# Designing a minibinder against a Ripduovirus RP12 virion structural protein

The target is a virion structural protein from Ripduovirus RP12.

Target sequence: MNYTFTYVNGVLTIQCNGVDTVVQPFDPNTQQPWADAATAEAWATSEIKNMQGTLSRKITTLALVRRFTLAEHAGILAAAQTVPTVRAIYDRLMLAKFIDLEDPDVKAGMEFYVTQNLLTEDRVTAILSAPVTEQEQP

Starting binder sequence: SMRPIFLGYKVREEGDNLVVEFEFLFEGKRYKSFVKFPKMSDEELKKKVEERAEIYAFYVKRGNQ

Predicted starting complex, target first:
């Protein structure tokens, strides 16, 4: 991903690979027009870093396990003893080189845990959508 | 001339404020924009963010000169 920005006629715009993706006519902190180019450009630089830091939705298997509560994790392990599909999903997650939080197979596995009352739908959403931290990156 | 289509928003808390990232479709393109508000009800927030999408879409063409 190649990010650039422009500041023209009081409007800050961020491009991703030459395509306008962010339009920002007002300073989000003040809700007023940008005070000057330097303020707008500093915000753009910071926002580009934030977007670059969240672009990878790949985490380590340990990071995924840590997104479960202890109660959720213990419940999954207990269910894996008697429900073959719970075990199969768990084994596939733990043997992966990394977990892609946008992978439909990862989502399908988490949704199966919802059908088994091991997670709620809200917890699946939280686990799969939370920002990736530096410590979680493979 | 065309009105934007509001696509939704995400909210995070930052101290006593809500940092909102919202998206809209305007003239066939998707745009993302940001605004910070004081804490408020979900209903009031949704209304304010939708109003901001209308305003921000107006400025899309000004940034392209």
């Amino acid at each position: 991903m190649n990010y650039t920005f422009t500041y023209v006629n009081g409007v800050l715009t961020i491009q991703c690979n030459g395509v306008d993706t962010v339009v920002q006519p007002f300073d989000p902190n003040t809700q007023q027009p940008w005070a000057d180019a330097a303020t707008a450009e500093a915000w753009a630089t910071s926002e580009i870093k934030n977007m670059q830091g969240t672009l990878s939705r790949k985490i380590t298997t340990l990071a995924l396990v840590r997104r479960f509560t202890l109660a959720e994790h213990a419940g999954i392990l207990a269910a894996a003893q008697t429900v073959p599909t719970v075990r199969a999903i768990y084994d596939r997650l733990m043997l992966a080189k990394f977990i892609d939080l946008e992978d439909p197979d990862v989502k399908a596995g988490m949704e199966f845990y919802v059908t088994q009352n091991l997670l709620t739908e809200d917890r699946v959403t939280a686990i799969l959508s939370a920002p990736v931290t530096e410590q979680e990156q493979p | 001339s065309m009105r934007p289509i509001f696509l939704g928003y995400k909210v995070r808390e930052e101290g006593d404020n809500l940092v909102v990232e919202f998206e809209f479709l305007f003239e066939g393109k998707r745009y993302k924009s940001f605004v910070k508000f004081p804490k408020m009800s979900d209903e009031e927030l949704k209304k304010k963010v939708e109003e901001r999408a209308e305003i921000y879409a107006f400025y899309v063409k000004r940034g392209n000169q």

All structures and binding outcomes here are computed predictions, not measurements.

## Mutant 1

Q: How would binding to the target shift if the binder took on F34R?

A: It would likely weaken. On the binder's third strand, F34 lies against target V22, W43 and E47. Arginine forms a salt bridge with E47 but gives up that packing, and binder E21 ends up near the like-charged E47. Hydrogen bonds from binder K36 and R52 to target N29 and Q31 also disappear. The salt bridge apparently cannot make up for these losses, and the starting design remains the running best.

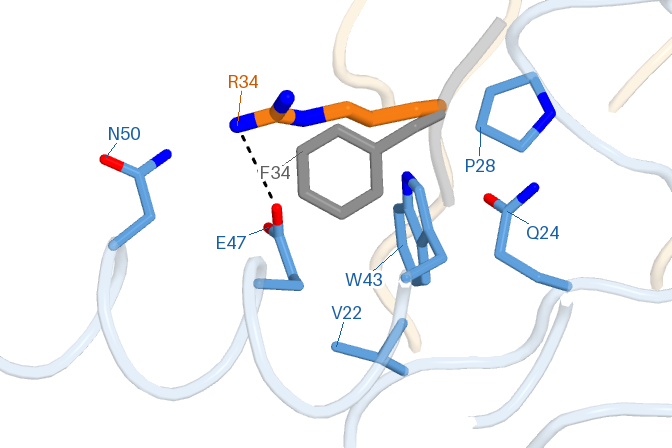
F34R beside target V22, W43 and E47, with the old side chain gray, the new one orange and target residues blue. The close-ups each come from a single predicted structure, whose polar contacts are dashed; the text counts only contacts that most of the models share.

## Mutant 2

Q: If we introduced R52K and G63S, should we expect the binder to improve?

A: Yes, improvement is expected. Both changes lie in the binder's helix. K52 keeps the hydrogen bond that arginine makes to target Q31. G63 only grazes target V8 and V11, and serine has no lasting contact. These contacts do not explain the gain, and neither change is tested alone. Both carry forward into the new running best.

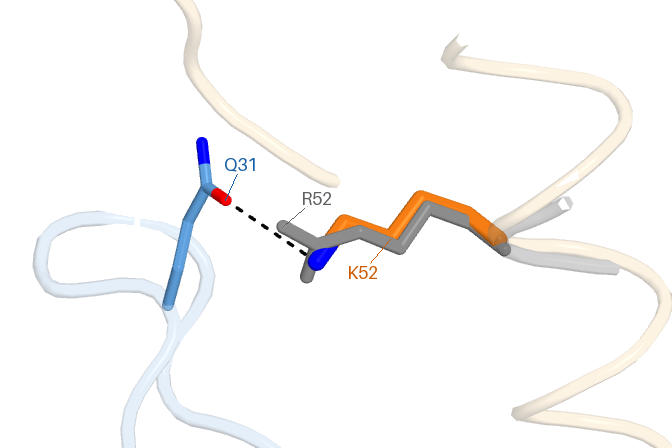
R52K beside target Q31.

## Mutant 3

Q: Would V35P with K52R strengthen the binder's predicted grip on the target?

A: No, the predicted grip weakens. V35, on the third strand, rests against target Q31, while proline merely brushes Q24. The restored arginine leans on target F26 instead of bonding to Q31. Despite some new contacts, binder K36 loses its backbone bond to target P28, and F37 leaves Q31. Proline suits strands poorly and may disturb this stretch, though arginine could share the blame.

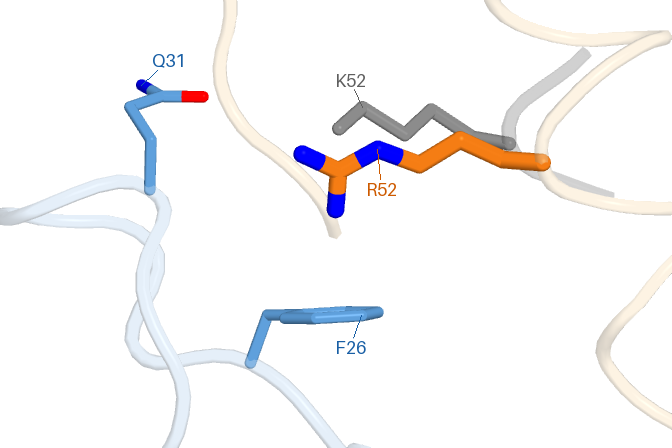
K52R beside target F26 and Q31.

## Mutant 4

Q: True or false: relative to the running best, V35G with Y56N would favor binding to the target.

A: False; the pair is predicted to disfavor binding. Binder Y56, in the helix, hydrogen-bonds to target Q24 and covers P25 and F26. The smaller asparagine keeps only P25. Glycine at 35 scarcely reaches target P28 and Q31, and binder K36 and F37 lose their packing on that loop. Both changes strip away nonpolar surface, a plausible cause of the decline.

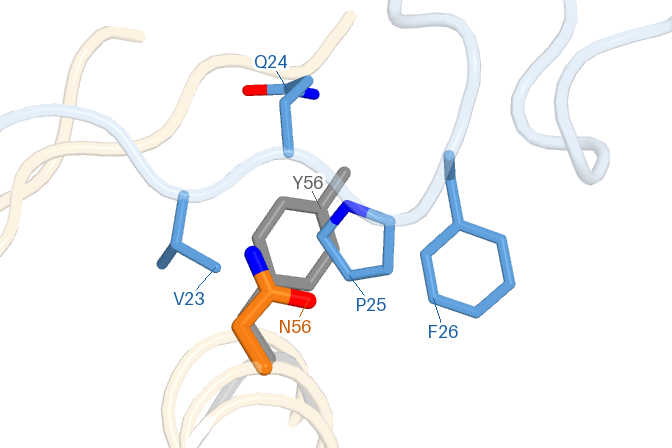
Y56N beside target Q24, P25 and F26.

## Mutant 5

Q: How would binding shift if the binder took on K36E and Y56F?

A: It would likely weaken sharply. In the running best, binder K36 makes backbone bonds to target P28 and Q31, and both packs against and bonds to N29. Glutamate reverses its charge, while phenylalanine at 56 lacks the hydroxyl available to bond with target Q24. The mutant has no reliably predicted placement on the target, so its contacts cannot show which change matters more.

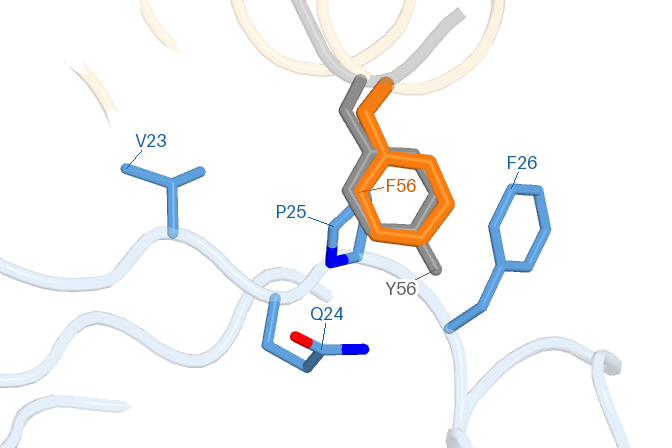
Y56F with target Q24, P25 and F26.

## Mutant 6

Q: If we introduced V35L and K52T, should we expect the binder to improve?

A: No, expect a steep decline. Although larger than valine, L35 makes only glancing contact with target P28 and Q31. Threonine at 52, probably too short, loses the hydrogen bond to Q31. Binder K36, F37 and I55 also stop packing against target N29, Q31 and F26, respectively. Together the changes seem to loosen the hold on this target loop.

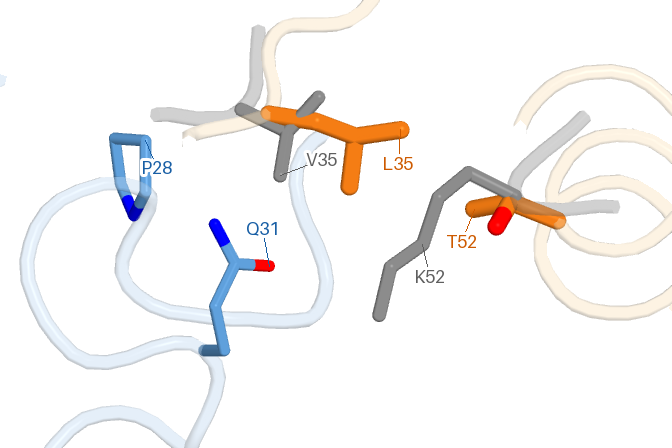
V35L and K52T beside target P28 and Q31.

## Mutant 7

Q: Would Y31R with F34L strengthen the binder's predicted grip?

A: No, the predicted grip is much weaker. At position 31 of the third strand, arginine lies against target V23 as tyrosine does. L34 still reaches target W43 but no longer V22 or E47. Target E47 gains a salt bridge with binder R12, but also has binder E21 close by, and binder Y56 loses its bond to target Q24. Losing the ring at 34 is a plausible cause, though not an isolated one.

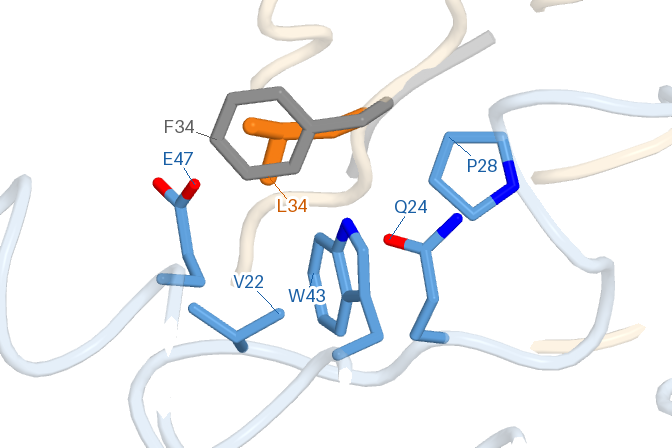
F34L beside target V22, W43 and E47.

## Mutant 8

Q: True or false: relative to the running best, F34N with Y59W would favor binding.

A: False; weaker binding is predicted. N34 keeps the backbone bond to target Q24, but its small polar side chain packs only against W43, and binder E21 again approaches target E47. In the binder's helix, Y59 spans target V11, P25 and F26, while tryptophan misses V11 despite its size. Either loss of packing could contribute.

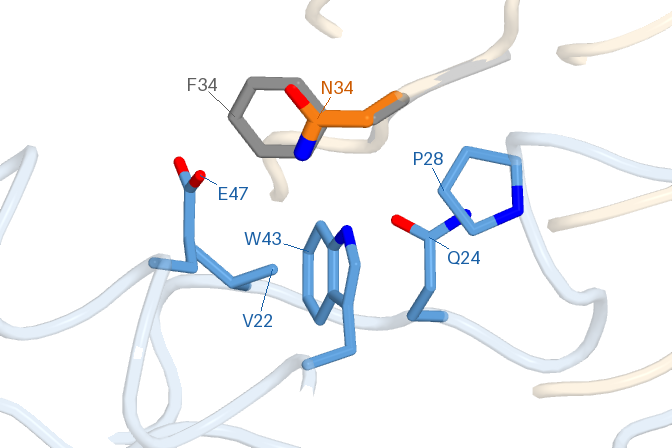
F34N beside target V22, Q24, W43 and E47.

## Mutant 9

Q: How would binding shift if the binder took on S33I?

A: It would likely weaken. Binder S33, on the third strand, hydrogen-bonds to the backbone of target V23. Isoleucine has no hydroxyl and instead presses against target F26. Binder R12 gains contacts with target E47 and N50, and V35 with F26, but binder F24, F37 and I55 lose their packing. A small polar side chain seems to fit here better than a branched hydrophobic one.

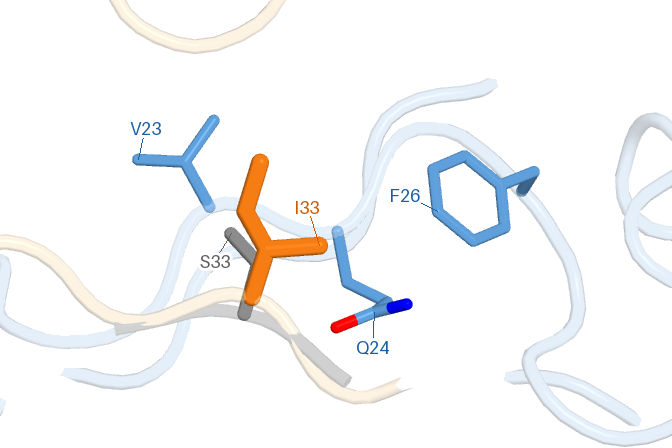
S33I beside target V23, Q24 and F26.

## Mutant 10

Q: If we introduced F34Y, should we expect the binder to improve?

A: No, expect no meaningful change. Tyrosine preserves the packing against target V22, W43 and E47 and the backbone bond to Q24, which suggests that the ring is what matters. It adds a hydrogen bond to E47, perhaps offset by the cost of shedding water from both partners. The running best keeps F34.

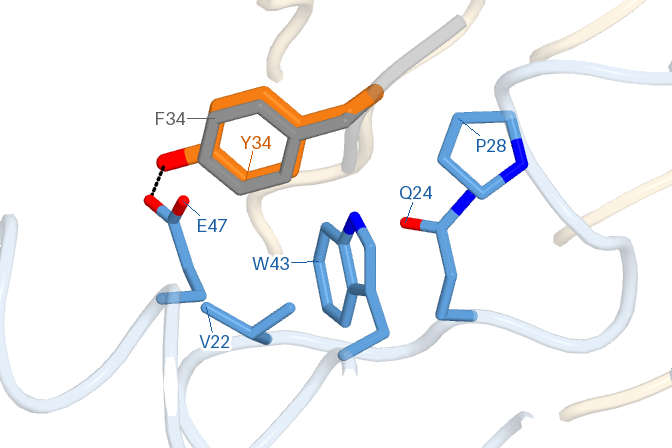
F34Y beside target V22, W43 and E47.

## Mutant 11

Q: Would K32L with K52R strengthen the binder's predicted grip?

A: No, the predicted grip weakens. On the third strand, L32 keeps lysine's backbone bonds to target T21 and V23 and its packing on V22, and adds target L55. R52 loses the bond to target Q31. The binder shifts, bringing its R30 near the like-charged target R57, while binder V35 and K36 lose contacts with the target loop. The extra hydrophobic contact apparently does not compensate.

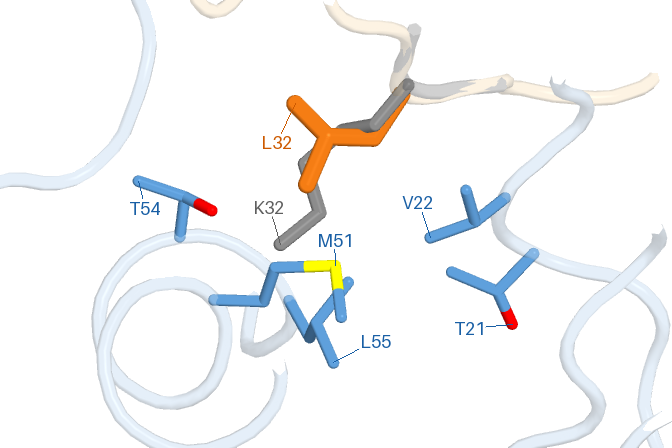
K32L beside target T21, V22 and L55, with the old binder overlaid on the new pose.

## Mutant 12

Q: True or false: relative to the running best, Y56H would favor binding.

A: False; it is predicted to disfavor binding. Histidine still lies against target P25 and F26, but the hydrogen bond to Q24 is gone. A new contact between binder Y31 and target D20 does not rescue the design. This lone change suggests that tyrosine's longer reach and its hydroxyl suit the site.

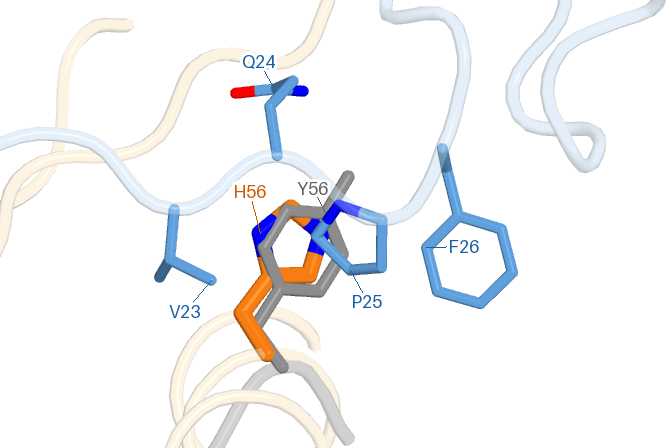
Y56H beside target Q24, P25 and F26.

## Mutant 13

Q: How would binding shift if the binder took on V60I?

A: It would probably strengthen. V60, in the binder's helix, touches target V23, and isoleucine's extra carbon extends the contact to P25. Binder R12 also gains a salt bridge with target E47. The gain comes even though binder F24 and Y59 leave target V23 and V11, and K32 loses its backbone pairing with T21. Fuller hydrophobic packing is a likely reason. V60I joins R52K and G63S in the running best.

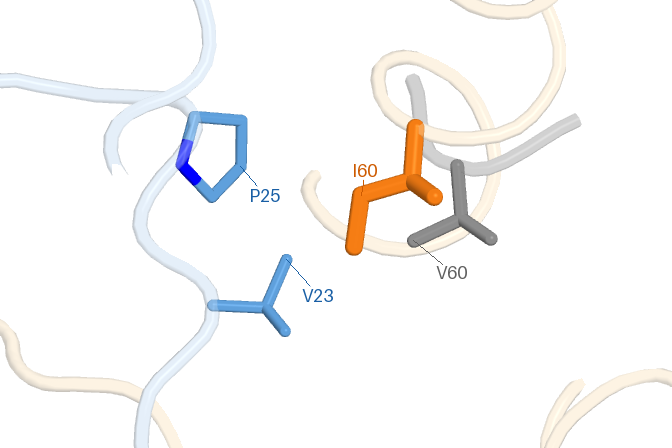
V60I beside target V23 and P25, with the old binder overlaid on the new pose.

## Mutant 14

Q: If we introduced K29A and F34L, should we expect the binder to improve?

A: No, expect a large decline. Neither lysine nor alanine at 29, on the third strand, keeps up contact with the target. L34 holds target V22 and W43 this time but loses E47, which again has binder E21 nearby. The contacts point to leucine as a poor substitute for the ring, although an indirect effect of K29A remains possible.

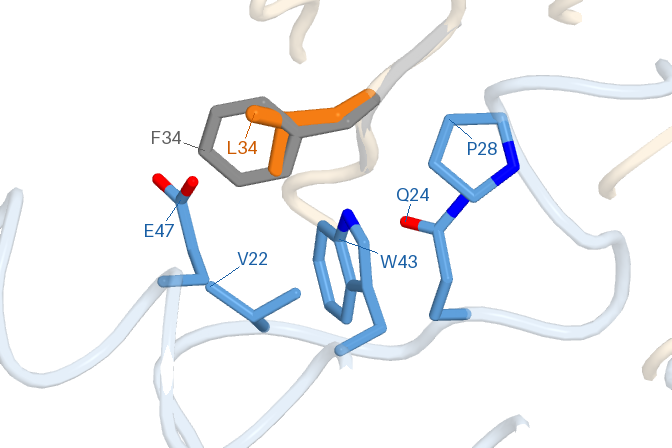
F34L beside target V22, W43 and E47.

## Mutant 15

Q: Would F34V with I60M strengthen the binder's predicted grip?

A: No, the predicted grip weakens greatly. M60 contacts target V23 and P25 just as isoleucine does. V34 packs only against target W43, and binder E21 nears target E47, as it does with every nonaromatic replacement at 34. Valine is probably too small for this site, though methionine's share is not separated.

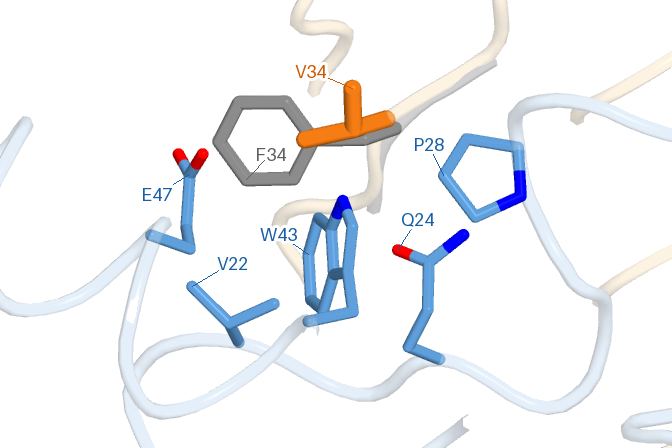
F34V beside target V22, W43 and E47.

## Mutant 16

Q: True or false: relative to the running best, S33G would favor binding.

A: False; it is predicted to disfavor binding strongly. Glycine loses serine's hydrogen bond to the target V23 backbone, and binder I60 slips off target P25. Binder K32 regains backbone pairing with target T21, and F34 picks up P28, yet these do not compensate. The missing hydroxyl and a more flexible strand may both contribute.

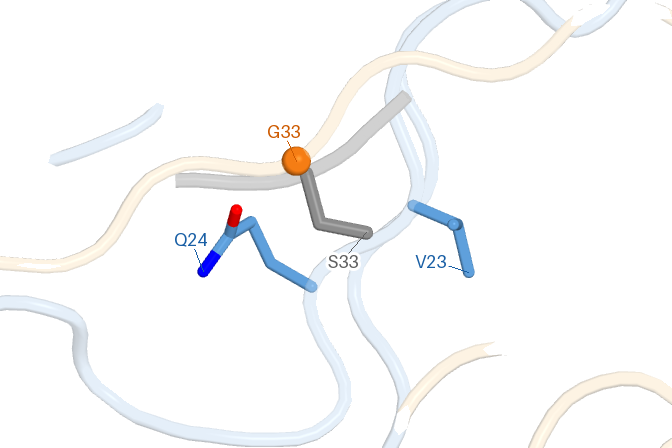
S33G beside target V23 and Q24.

## Mutant 17

Q: How would binding shift if the binder took on K32H?

A: It would likely weaken. In the running best, binder K32 hydrogen-bonds to target T21 and lies against it. Histidine bonds to the T21 backbone and keeps the pairing with V23, but loses the packing. Binder Y59 regains target V11, while the salt bridge from binder R12 to target E47 disappears. Lysine's long, flexible chain may fit this strand edge better.

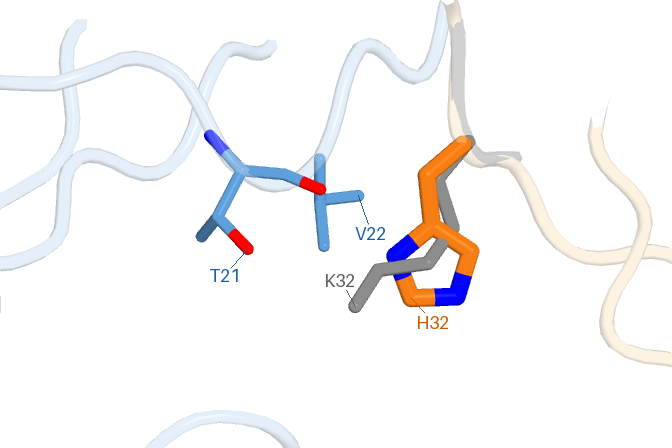
K32H beside target T21 and V22.

## Mutant 18

Q: If we introduced Y31F and S33Q, should we expect the binder to improve?

A: No, expect a marked decline. F31 still packs against target V23, and Q33 both touches that residue and keeps the bond to its backbone. Farther away, binder F37 and I55 lose target Q31 and F26, and Y56 loses its bond to Q24. The longer glutamine may displace its neighbors, as isoleucine seems to, but Y31F could also contribute.

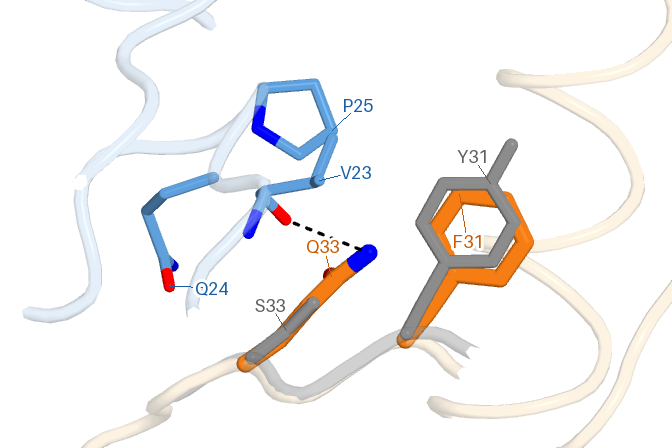
S33Q and Y31F beside target V23, Q24 and P25.

## Mutant 19

Q: Would K32F with Y56F strengthen the binder's predicted grip?

A: No, the predicted grip is far weaker. F32 still lies against target T21, and F56 against P25 and F26, but their respective hydrogen bonds to T21 and Q24 are lost. Binder R12 gains target N50, while K36 and F37 lose packing on the target loop. Nonpolar rings seem unable to replace these polar groups, though neither change is isolated.

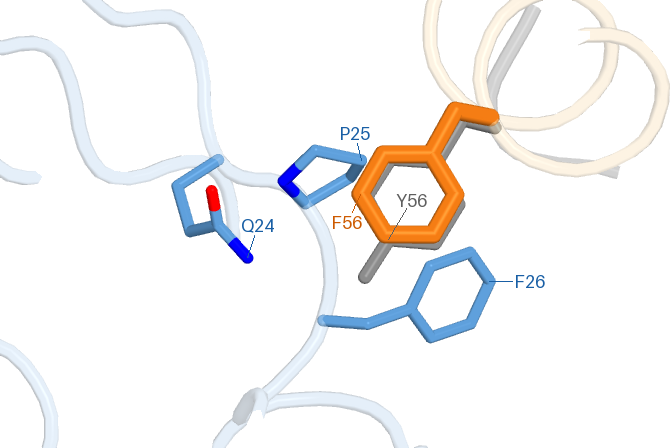
Y56F beside target Q24, P25 and F26.

## What this target wants from a binder

The best design overall is mutant 13, carrying R52K, G63S and V60I. It is predicted to bind far better than the start, with a confidently modelled interface.

Final binder sequence: SMRPIFLGYKVREEGDNLVVEFEFLFEGKRYKSFVKFPKMSDEELKKKVEEKAEIYAFYIKRSNQ

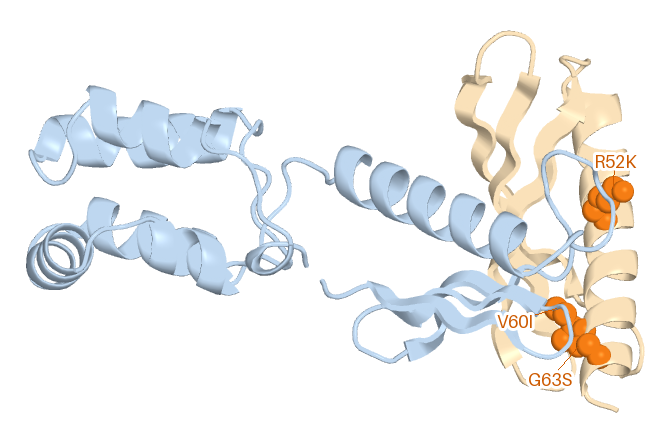
The final complex, with the target pale blue, the binder pale orange and the side chains that differ from the start as orange spheres.

The predictions favor a binder strand that pairs with the target's strand around V23 and continues along the loop from P28 to Q31. Binder position 33 does best with serine, small and able to bond to the target backbone. Position 34 wants an aromatic ring, phenylalanine or tyrosine, against target V22, W43 and E47. Lysine is preferred at 32. Y31, V35 and K36 are worth keeping, although they are only changed alongside other residues.

On the binder's helix, the predictions favor hydrophobic cover for target V23, P25 and F26 from I55, Y56, Y59 and I60. Tyrosine at 56 adds a bond to target Q24, and isoleucine at 60 reaches farther than valine. K52 bonds to target Q31, though its benefit cannot be separated from that of S63.

The predictions argue against nonaromatic residues at binder position 34, glycine or bulky side chains at 33, and giving up tyrosine at 56. Designs that lose their hold on the target loop or bring like charges together also fare poorly, and an added salt bridge or hydrogen bond does not by itself ensure better predicted binding.